Designing a minibinder along a strand of a SAM-binding protein

A phenylalanine just inside the target's N-terminus is the landmark of this site. The target is an S-adenosyl-L-methionine-binding protein from Fundidesulfovibrio, or possibly one domain of it. A 73-residue minibinder pairs a strand with the target's first strand and surrounds that phenylalanine with side chains. All structures and binding effects here come from computer prediction, not laboratory measurement.

Target sequence: MPFVRVPVIGVLRTPHFTLEAIPRQAHLAPQAVGRAELYPEFAPGLKGIAPGDRVVLTFRFHKARRTELTTTTRSTGRVCGVFASRSPRRPSRLGESVVEVTAVEPSALVFRGVDMLDGTPLLDIKPWIGPDRDRG

Starting binder: PPYPYVYFVDEAAMTPEERALFDVSLRIVESEGGGDDNDLDLSDDDLEVLRRASPEYREMVRDAARAYLEEQQ

Structure prediction before any mutation:
Amino acid sequence: MPFVRVPVIGVLRTPHFTLEAIPRQAHLAPQAVGRAELYPEFAPGLKGIAPGDRVVLTFRFHKARRTELTTTTRSTGRVCGVFASRSPRRPSRLGESVVEVTAVEPSALVFRGVDMLDGTPLLDIKPWIGPDRDRG
Amino acid sequence: PPYPYVYFVDEAAMTPEERALFDVSLRIVESEGGGDDNDLDLSDDDLEVLRRASPEYREMVRDAARAYLEEQQ
Repeated sequence: MPFVRVPVIGVLRTPHFTLEAIPRQAHLAPQAVGRAELYPEFAPGLKGIAPGDRVVLTFRFHKARRTELTTTTRSTGRVCGVFASRSPRRPSRLGESVVEVTAVEPSALVFRGVDMLDGTPLLDIKPWIGPDRDRG
Repeated sequence: PPYPYVYFVDEAAMTPEERALFDVSLRIVESEGGGDDNDLDLSDDDLEVLRRASPEYREMVRDAARAYLEEQQ
């Protein structure tokens, strides 16, 4: 199966136009605002999302051209496998970010926690479900 | 469809038949962008490759080829 396709449900609009402009941790740039602009046919899927919600955005690292199955970790300088890292140079180029919704529009979400490039293809949105700990 | 797709193309996983279809599809898509003489002359072998694939599969592979070429820019 050499061909697989996934619908693009929208585009992420962010203030980050180069990889170097993206903060290492999204909350280090709390003024950064992002928008998830959905194509109209997917807009009804936003029903039930409200300001203050946390959601997981699934997107494609569209500017990462090559897979590197090993990478050097920033924290230790040691080589590790790509799946033990958050490198965008991974086989499927899939990225995930937990963001906080600040506004909901008919075909868009406005959010904080921006750690992706402007123009990034958005593939999915899911509610963030935190770890279930000490709940019985 | 009014929305695009992200395509995952695994060239190493292609059979010879899949590779042949992908290569013909790339040539067709490249001719859509024009060239010095704009001539696309598909060989009898190319036409047979197209004919052996179902219409739906041909269309999907052509769209994948178009997306693949666009990512080169």

Each step applies a pair of substitutions to the running best, initially the starting binder, and is judged against it.

1. Problem: Binder Tyr7 lies against target Arg5, and Ala13 grazes Pro2. Does changing tyrosine 7 to phenylalanine and alanine 13 to proline improve predicted recognition? Solution: No, it worsens sharply, and no reliable binding pose emerges. The missing hydroxyl or a proline-stiffened loop could be responsible.

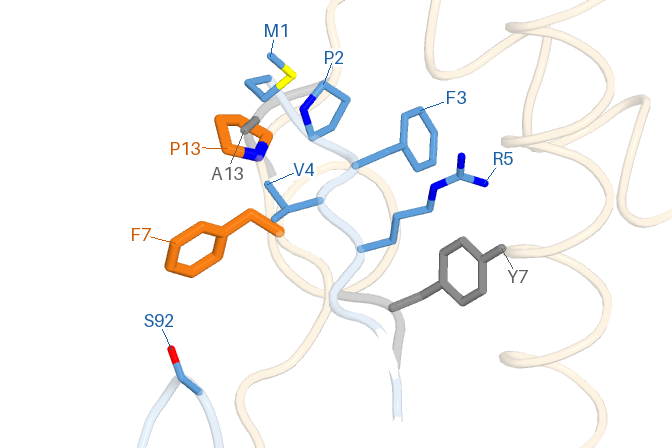
Binder Phe7 and Pro13, overlaid on the earlier pose near target Pro2 and Arg5, with old side chains gray, new ones orange and target residues blue. Dashes in these pictures mark polar contacts in a single prediction; the text counts only contacts that most of the models share.

2. Problem: Binder Val9 and Met14 both touch target Phe3, and Met14 also meets Pro2. Do valine 9 to glycine and methionine 14 to phenylalanine make a better binder? Solution: No, a much worse one is predicted, with no dependable placement. Glycine may loosen the strand and leave Phe3 partly uncovered, while a rigid ring may not fit where methionine bends.

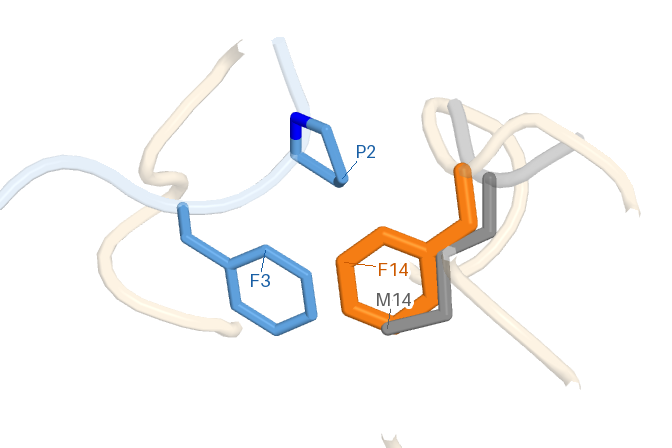
Methionine 14 to phenylalanine, overlaid on the earlier pose beside target Pro2 and Phe3.

3. Problem: Binder Tyr3 rests on target Pro7, Tyr39, Glu41 and Phe42, and Phe8 on Val4, Val6, Arg60 and Ser92. If we swap tyrosine 3 to phenylalanine and phenylalanine 8 to isoleucine, does the modelled hold change? Solution: Yes, it weakens greatly. Ile8 keeps the backbone hydrogen bond to target Val4, but both positions lose their packing, as does binder Pro4. Strand pairing alone seems insufficient.

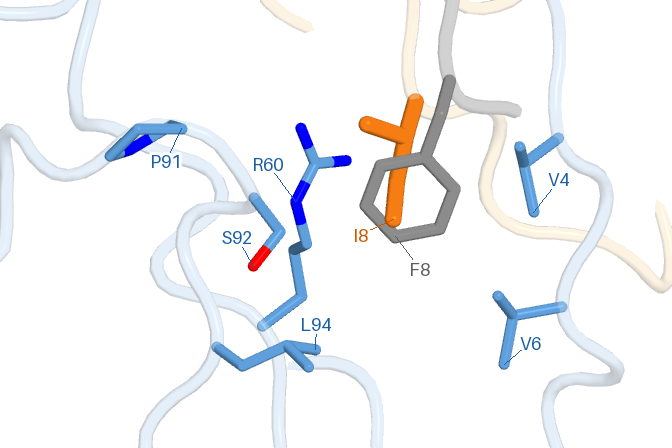
Phenylalanine 8 to isoleucine, with target Val4, Val6, Arg60 and Ser92.

4. Problem: Binder Tyr3 covers the patch around target Phe42, and Val9 touches Phe3. With tyrosine 3 to serine and valine 9 to tryptophan, would the binder be expected to hold more firmly? Solution: No, less firmly. Ser3 only brushes target Val8. Trp9 still meets Phe3 and the binder gains contact with Met1, but Asp10 loses its backbone bond to Pro2. The bulky indole may displace that end of the pairing.

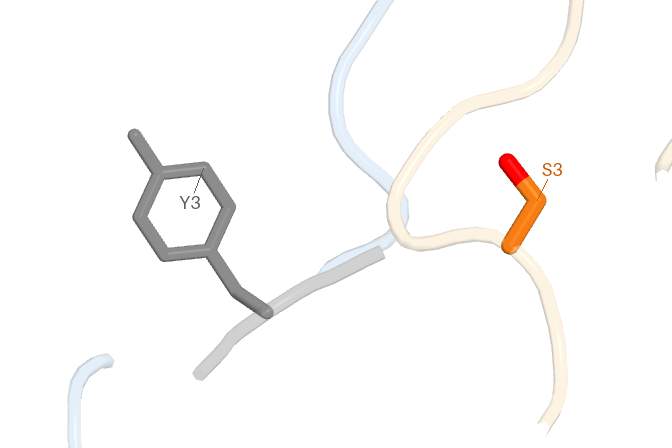
Tyrosine 3 to serine, with the old binder overlaid on the new pose and no target residue close enough to draw.

5. Problem: Binder Asp10 bonds backbone to backbone with target Pro2, and Ala64, in the third helix, touches Phe3. Do aspartate 10 to asparagine and alanine 64 to serine improve computed recognition? Solution: Yes, and this becomes the running best. Both contacts persist, and binder Met60 now also reaches target Val4. The helix may settle closer, though the contacts do not reveal which substitution helps.

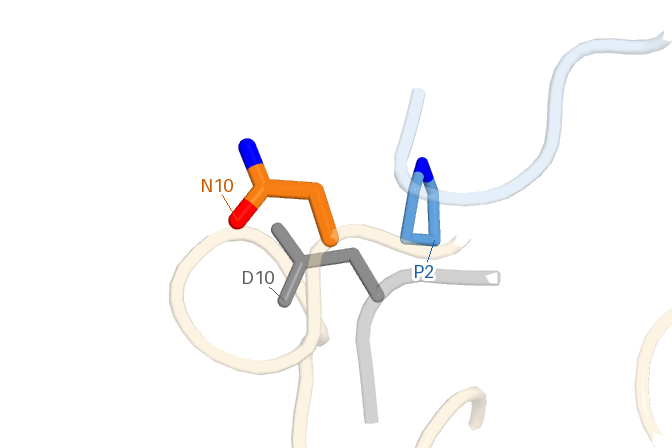
Aspartate 10 to asparagine, beside target Pro2.

6. Problem: Binder Phe22, in the first helix, leans on target Phe3, while Gln72 has no lasting target contact. Do phenylalanine 22 to glutamine and glutamine 72 to leucine yield a better binder? Solution: No, the prediction is far worse and gives no trustworthy pose. Replacing an aromatic neighbour of Phe3 with a polar amide is the likelier cause.

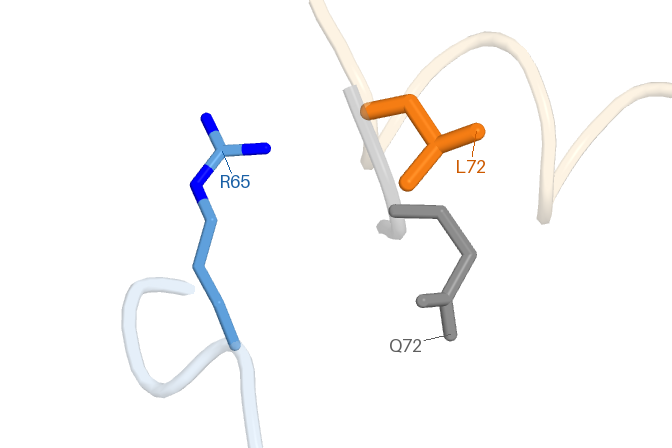
Glutamine 72 to leucine, overlaid on the earlier pose near target Arg65.

7. Problem: Binder Tyr5 stretches across target Arg5, Val6 and Pro7, and Met14 touches Pro2 and Phe3. If we swap tyrosine 5 to histidine and methionine 14 to glycine, is the predicted grip any different? Solution: Yes, it is far weaker, and the binder's position becomes uncertain. Histidine offers a smaller, more polar ring and glycine no side chain, so both plausibly sacrifice packing.

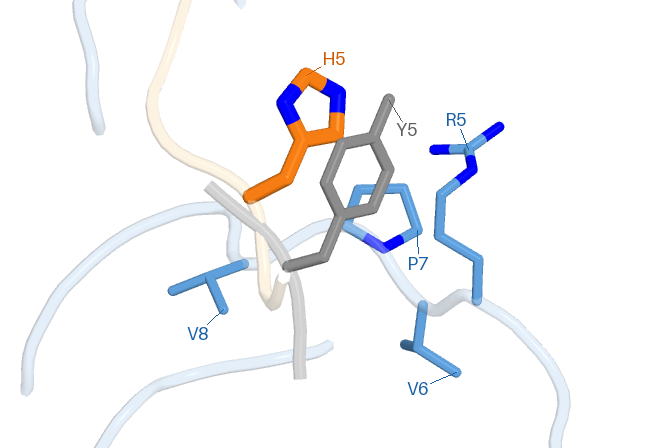
Tyrosine 5 to histidine, with target Arg5, Val6 and Pro7.

8. Problem: In the running best, Tyr3 touches target Glu41 and Phe42, and Glu70 makes a backbone hydrogen bond to Arg65. Would tyrosine 3 to leucine and glutamate 70 to leucine give a firmer modelled hold? Solution: No, about the same, so neither is kept. Leu3 preserves both contacts, while Leu70 has no consistent partner. Neither the ring nor that hydrogen bond looks essential.

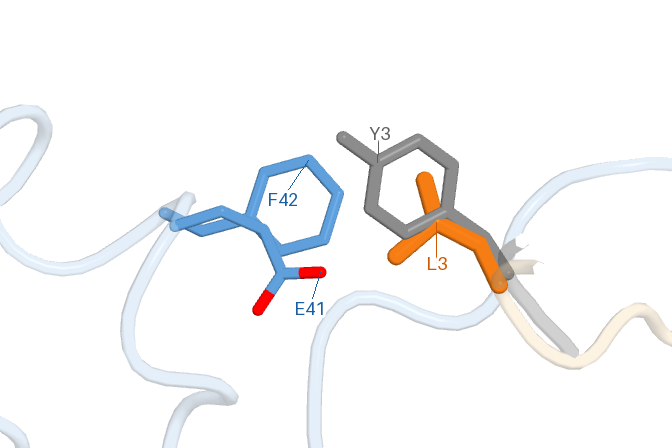
Tyrosine 3 to leucine, beside target Glu41 and Phe42.

9. Problem: Binder Glu18 sits against target Pro2, and Phe22 against Phe3. Do glutamate 18 to leucine and phenylalanine 22 to glutamine improve predicted recognition? Solution: No, it drops steeply, leaving no convincing pose. Gln22 has now fared badly with different partners, which strengthens the suspicion that Phe3 needs a hydrophobic neighbour here.

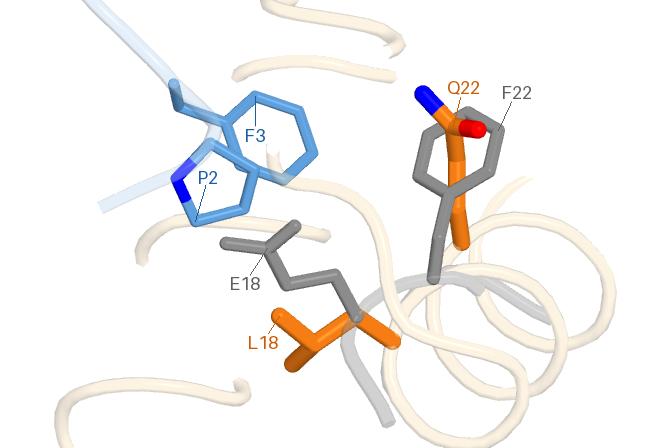
Binder Leu18 and Gln22, with target Pro2 and Phe3.

10. Problem: Binder Tyr7 touches target Arg5 and makes a backbone hydrogen bond to Arg60, while Phe8 lies among Val4, Val6, Arg60 and Ser92. Do tyrosine 7 to phenylalanine and phenylalanine 8 to leucine make a better binder? Solution: No, a worse one is predicted. Phe7 keeps Arg5 but loses the Arg60 bond, and Leu8 retains only its backbone pairing. Binder Val6 also leaves target Leu123. Like isoleucine, leucine apparently cannot fill the ring's space.

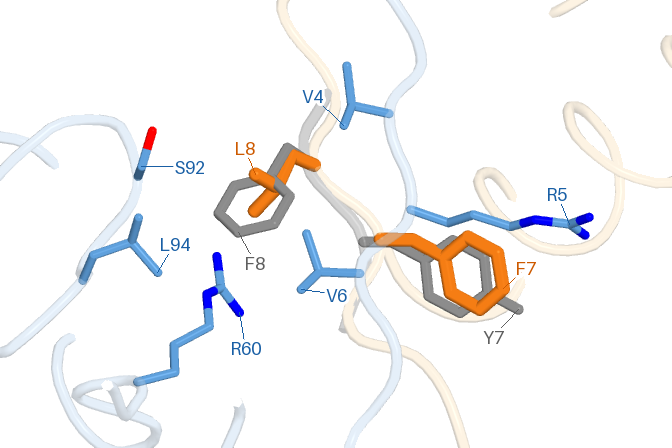
Binder Phe7 and Leu8, with target Val4, Arg5, Val6 and Arg60.

11. Problem: Binder Pro4 pairs with the backbone of target Val8 and touches Tyr39, while Tyr5 spans Arg5 to Pro7. If we swap proline 4 to alanine and tyrosine 5 to leucine, does the computed hold change? Solution: Yes, much of it goes. Ala4 stays bonded to Val8 and packs there instead of on Tyr39, while Leu5 merely skims the target strand. A broad ring probably covers this surface better, and proline may help brace the backbone.

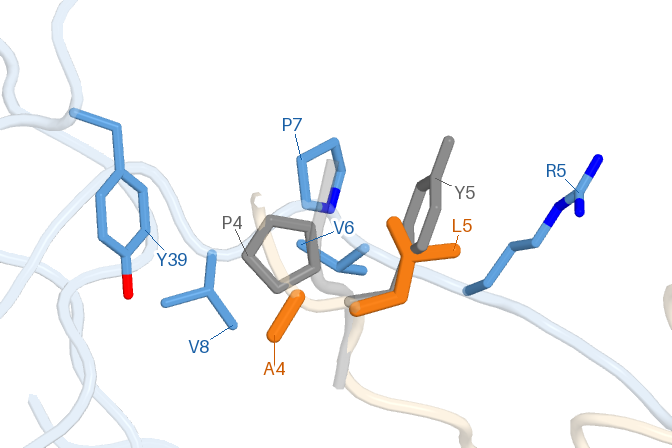
Binder Ala4 and Leu5, with target Arg5, Pro7, Val8 and Tyr39.

12. Problem: Binder Tyr7 rests on target Arg5, and Phe8 fills the space by Val4 and Val6. With tyrosine 7 to threonine and phenylalanine 8 to methionine, would the predicted hold be firmer? Solution: No, far less firm, and no pose can be trusted. Threonine suits strands and methionine is hydrophobic, but neither supplies the flat surface that these positions seem to need.

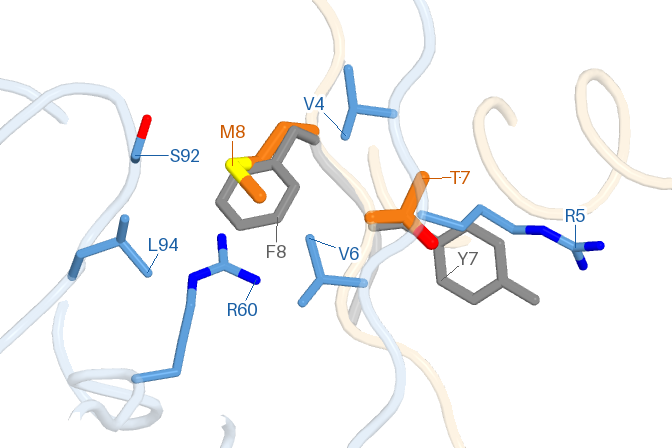
Binder Thr7 and Met8, with target Val4, Arg5, Val6 and Ser92.

13. Problem: Binder Tyr3 contacts target Glu41 and Phe42, and Glu71 forms a salt bridge with Arg60. Do tyrosine 3 to glutamate and glutamate 71 to aspartate improve modelled recognition? Solution: No, it is essentially unchanged, and the running best stays. Glu3 only grazes target Val8 and Tyr39. The shorter Asp71 bridges to Arg93 instead and bonds with the backbone of Arg66. A gain at one end could be masking a loss at the other.

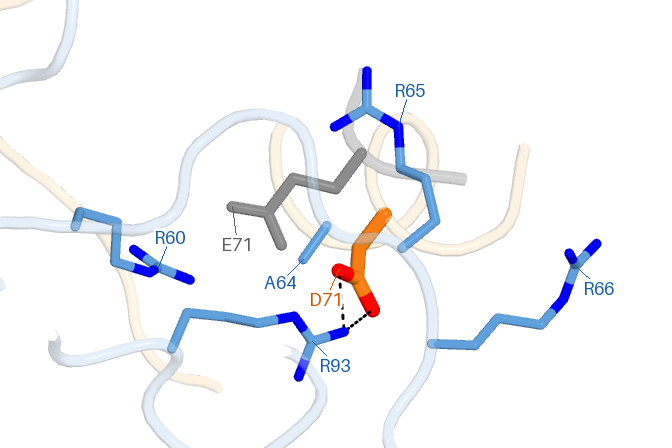
Glutamate 71 to aspartate, with target Arg60, Arg66 and Arg93.

14. Problem: Binder Tyr5 covers target Arg5, Val6 and Pro7, and Glu70 bonds to Arg65. Do tyrosine 5 to glutamate and glutamate 70 to aspartate produce a better binder? Solution: No, a far worse one is expected. Glu5 touches only Arg5, and Asp70 has no stable contact. Since losing the bond at 70 was tolerated in step 8, the missing ring is the stronger suspect.

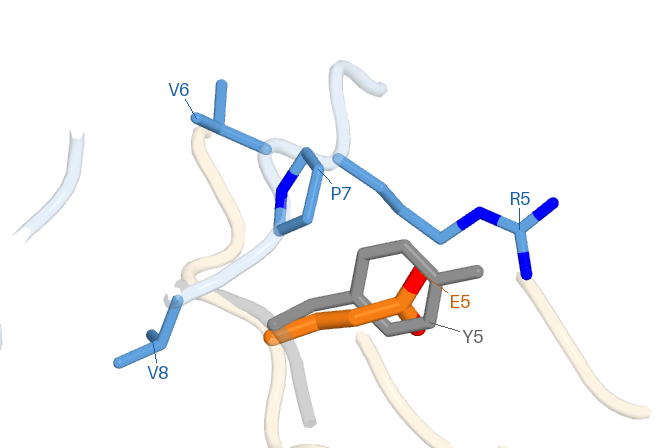
Tyrosine 5 to glutamate, with target Arg5, Val6 and Pro7.

15. Problem: Binder Val9 and Phe22 both press on target Phe3. If we swap valine 9 to leucine and phenylalanine 22 to methionine, does the predicted grip differ? Solution: Yes, it falls off badly, with no settled pose. Both replacements are hydrophobic, so shape appears to matter around Phe3 too.

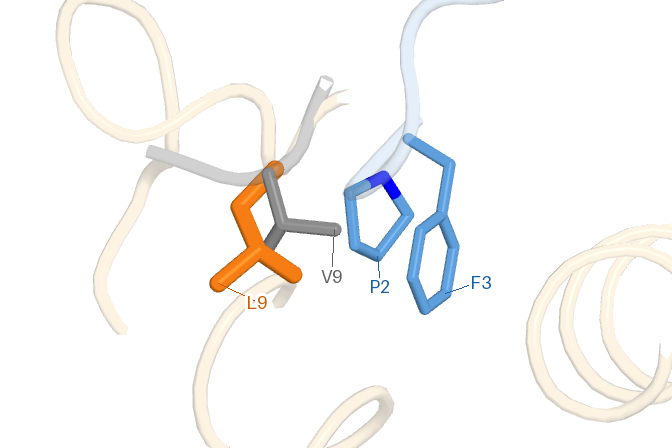
Valine 9 to leucine, with target Pro2 and Phe3.

16. Problem: Binder Tyr7 contacts target Arg5 and Arg60, and Glu18 touches Pro2. Would tyrosine 7 to isoleucine and glutamate 18 to glutamine give a firmer computed hold? Solution: No, a much looser one. The Arg5 and Pro2 contacts survive, but the Arg60 bond goes, and binder Tyr57 and Met60 lose target Phe3 and Val4, respectively. Tyr7 may help position the third helix, though the glutamine could also contribute.

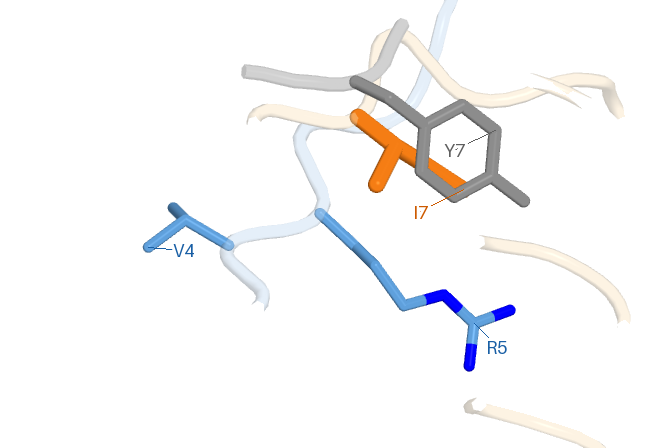
Tyrosine 7 to isoleucine, with target Val4 and Arg5.

17. Problem: Binder Tyr3 meets target Glu41 and Phe42, while Ser31 has no regular target contact. Do tyrosine 3 to proline and serine 31 to alanine improve predicted recognition? Solution: No, it stays about level, and neither is carried forward. Pro3 still touches Phe42, and Ala31 remains uninvolved. This edge of the interface seems permissive.

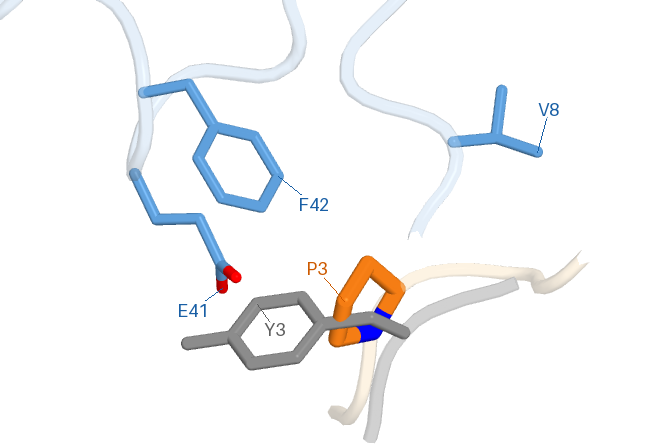
Tyrosine 3 to proline, with target Val8, Glu41 and Phe42.

18. Problem: Binder Met60 lies over target Phe3, Val4 and Arg5, and Glu71 pairs with Arg60. Do methionine 60 to phenylalanine and glutamate 71 to aspartate make a better binder? Solution: Yes, by prediction, and it becomes the running best. Phe60 keeps the same partners, perhaps fitting them more snugly. Asp71 again engages target Arg66 and Arg93, while binder Phe8 loses Arg60. Asp71 brought no net gain in step 13, but had a different partner there, so credit remains shared.

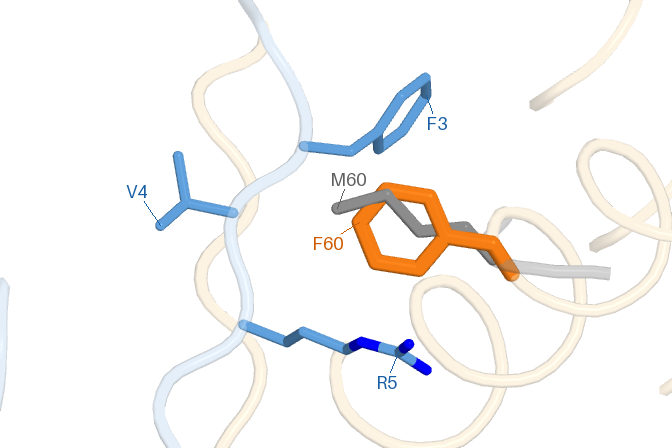
Methionine 60 to phenylalanine, with target Phe3, Val4 and Arg5.

19. Problem: Binder Ala13 now packs against target Pro2, and Asp71 holds Arg66 and Arg93. If we swap alanine 13 to arginine and aspartate 71 to leucine, does the modelled hold change? Solution: Yes, it weakens. Arg13 scarcely reaches Pro2, and Leu71 only brushes the arginine-rich patch, although binder Tyr7 and Phe8 regain Arg60. Losing the salt bridge is a plausible cause, as is added bulk at 13.

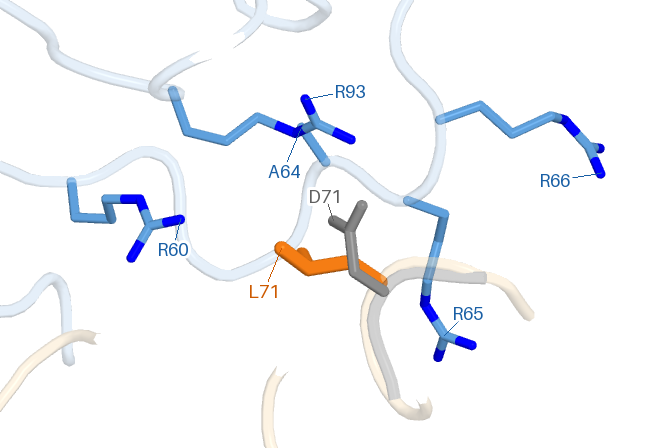
Aspartate 71 to leucine, with target Arg60, Arg65, Arg66 and Arg93.

The best design overall comes from step 18 and carries Asn10, Phe60, Ser64 and Asp71. Its modelled interface is confident, and it is predicted to bind far better than the starting binder.

Final binder: PPYPYVYFVNEAAMTPEERALFDVSLRIVESEGGGDDNDLDLSDDDLEVLRRASPEYREFVRDSARAYLEDQQ

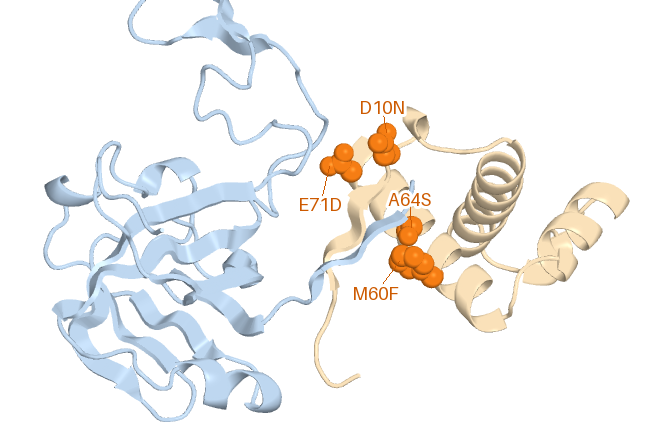
The final complex, with the target pale blue, the binder pale orange and side chains that differ from the start as orange spheres.

So what does this target want? The predictions favor a strand whose backbone pairs binder positions 4, 6, 8 and 10 with target Val8, Val6, Val4 and Pro2. Along it, they favor aromatic rings: Tyr5 across target Arg5 to Pro7, Tyr7 on Arg5, and Phe8 against Val4, Val6 and Ser92.

Around target Phe3, they favor a closely fitted, mostly hydrophobic enclosure of binder Val9, Met14, Phe22, Phe60 and Val61, with a small residue at 64. An acidic side chain at 71 suits the target's arginines, while positions 3, 31 and 70 appear more forgiving.

Substitutions always came in pairs, so individual roles are inferred. Still, the predictions argue against removing the strand's rings, putting glycine at 9 or 14, making 22 polar, or assuming that one hydrophobic shape can stand in for another beside Phe3.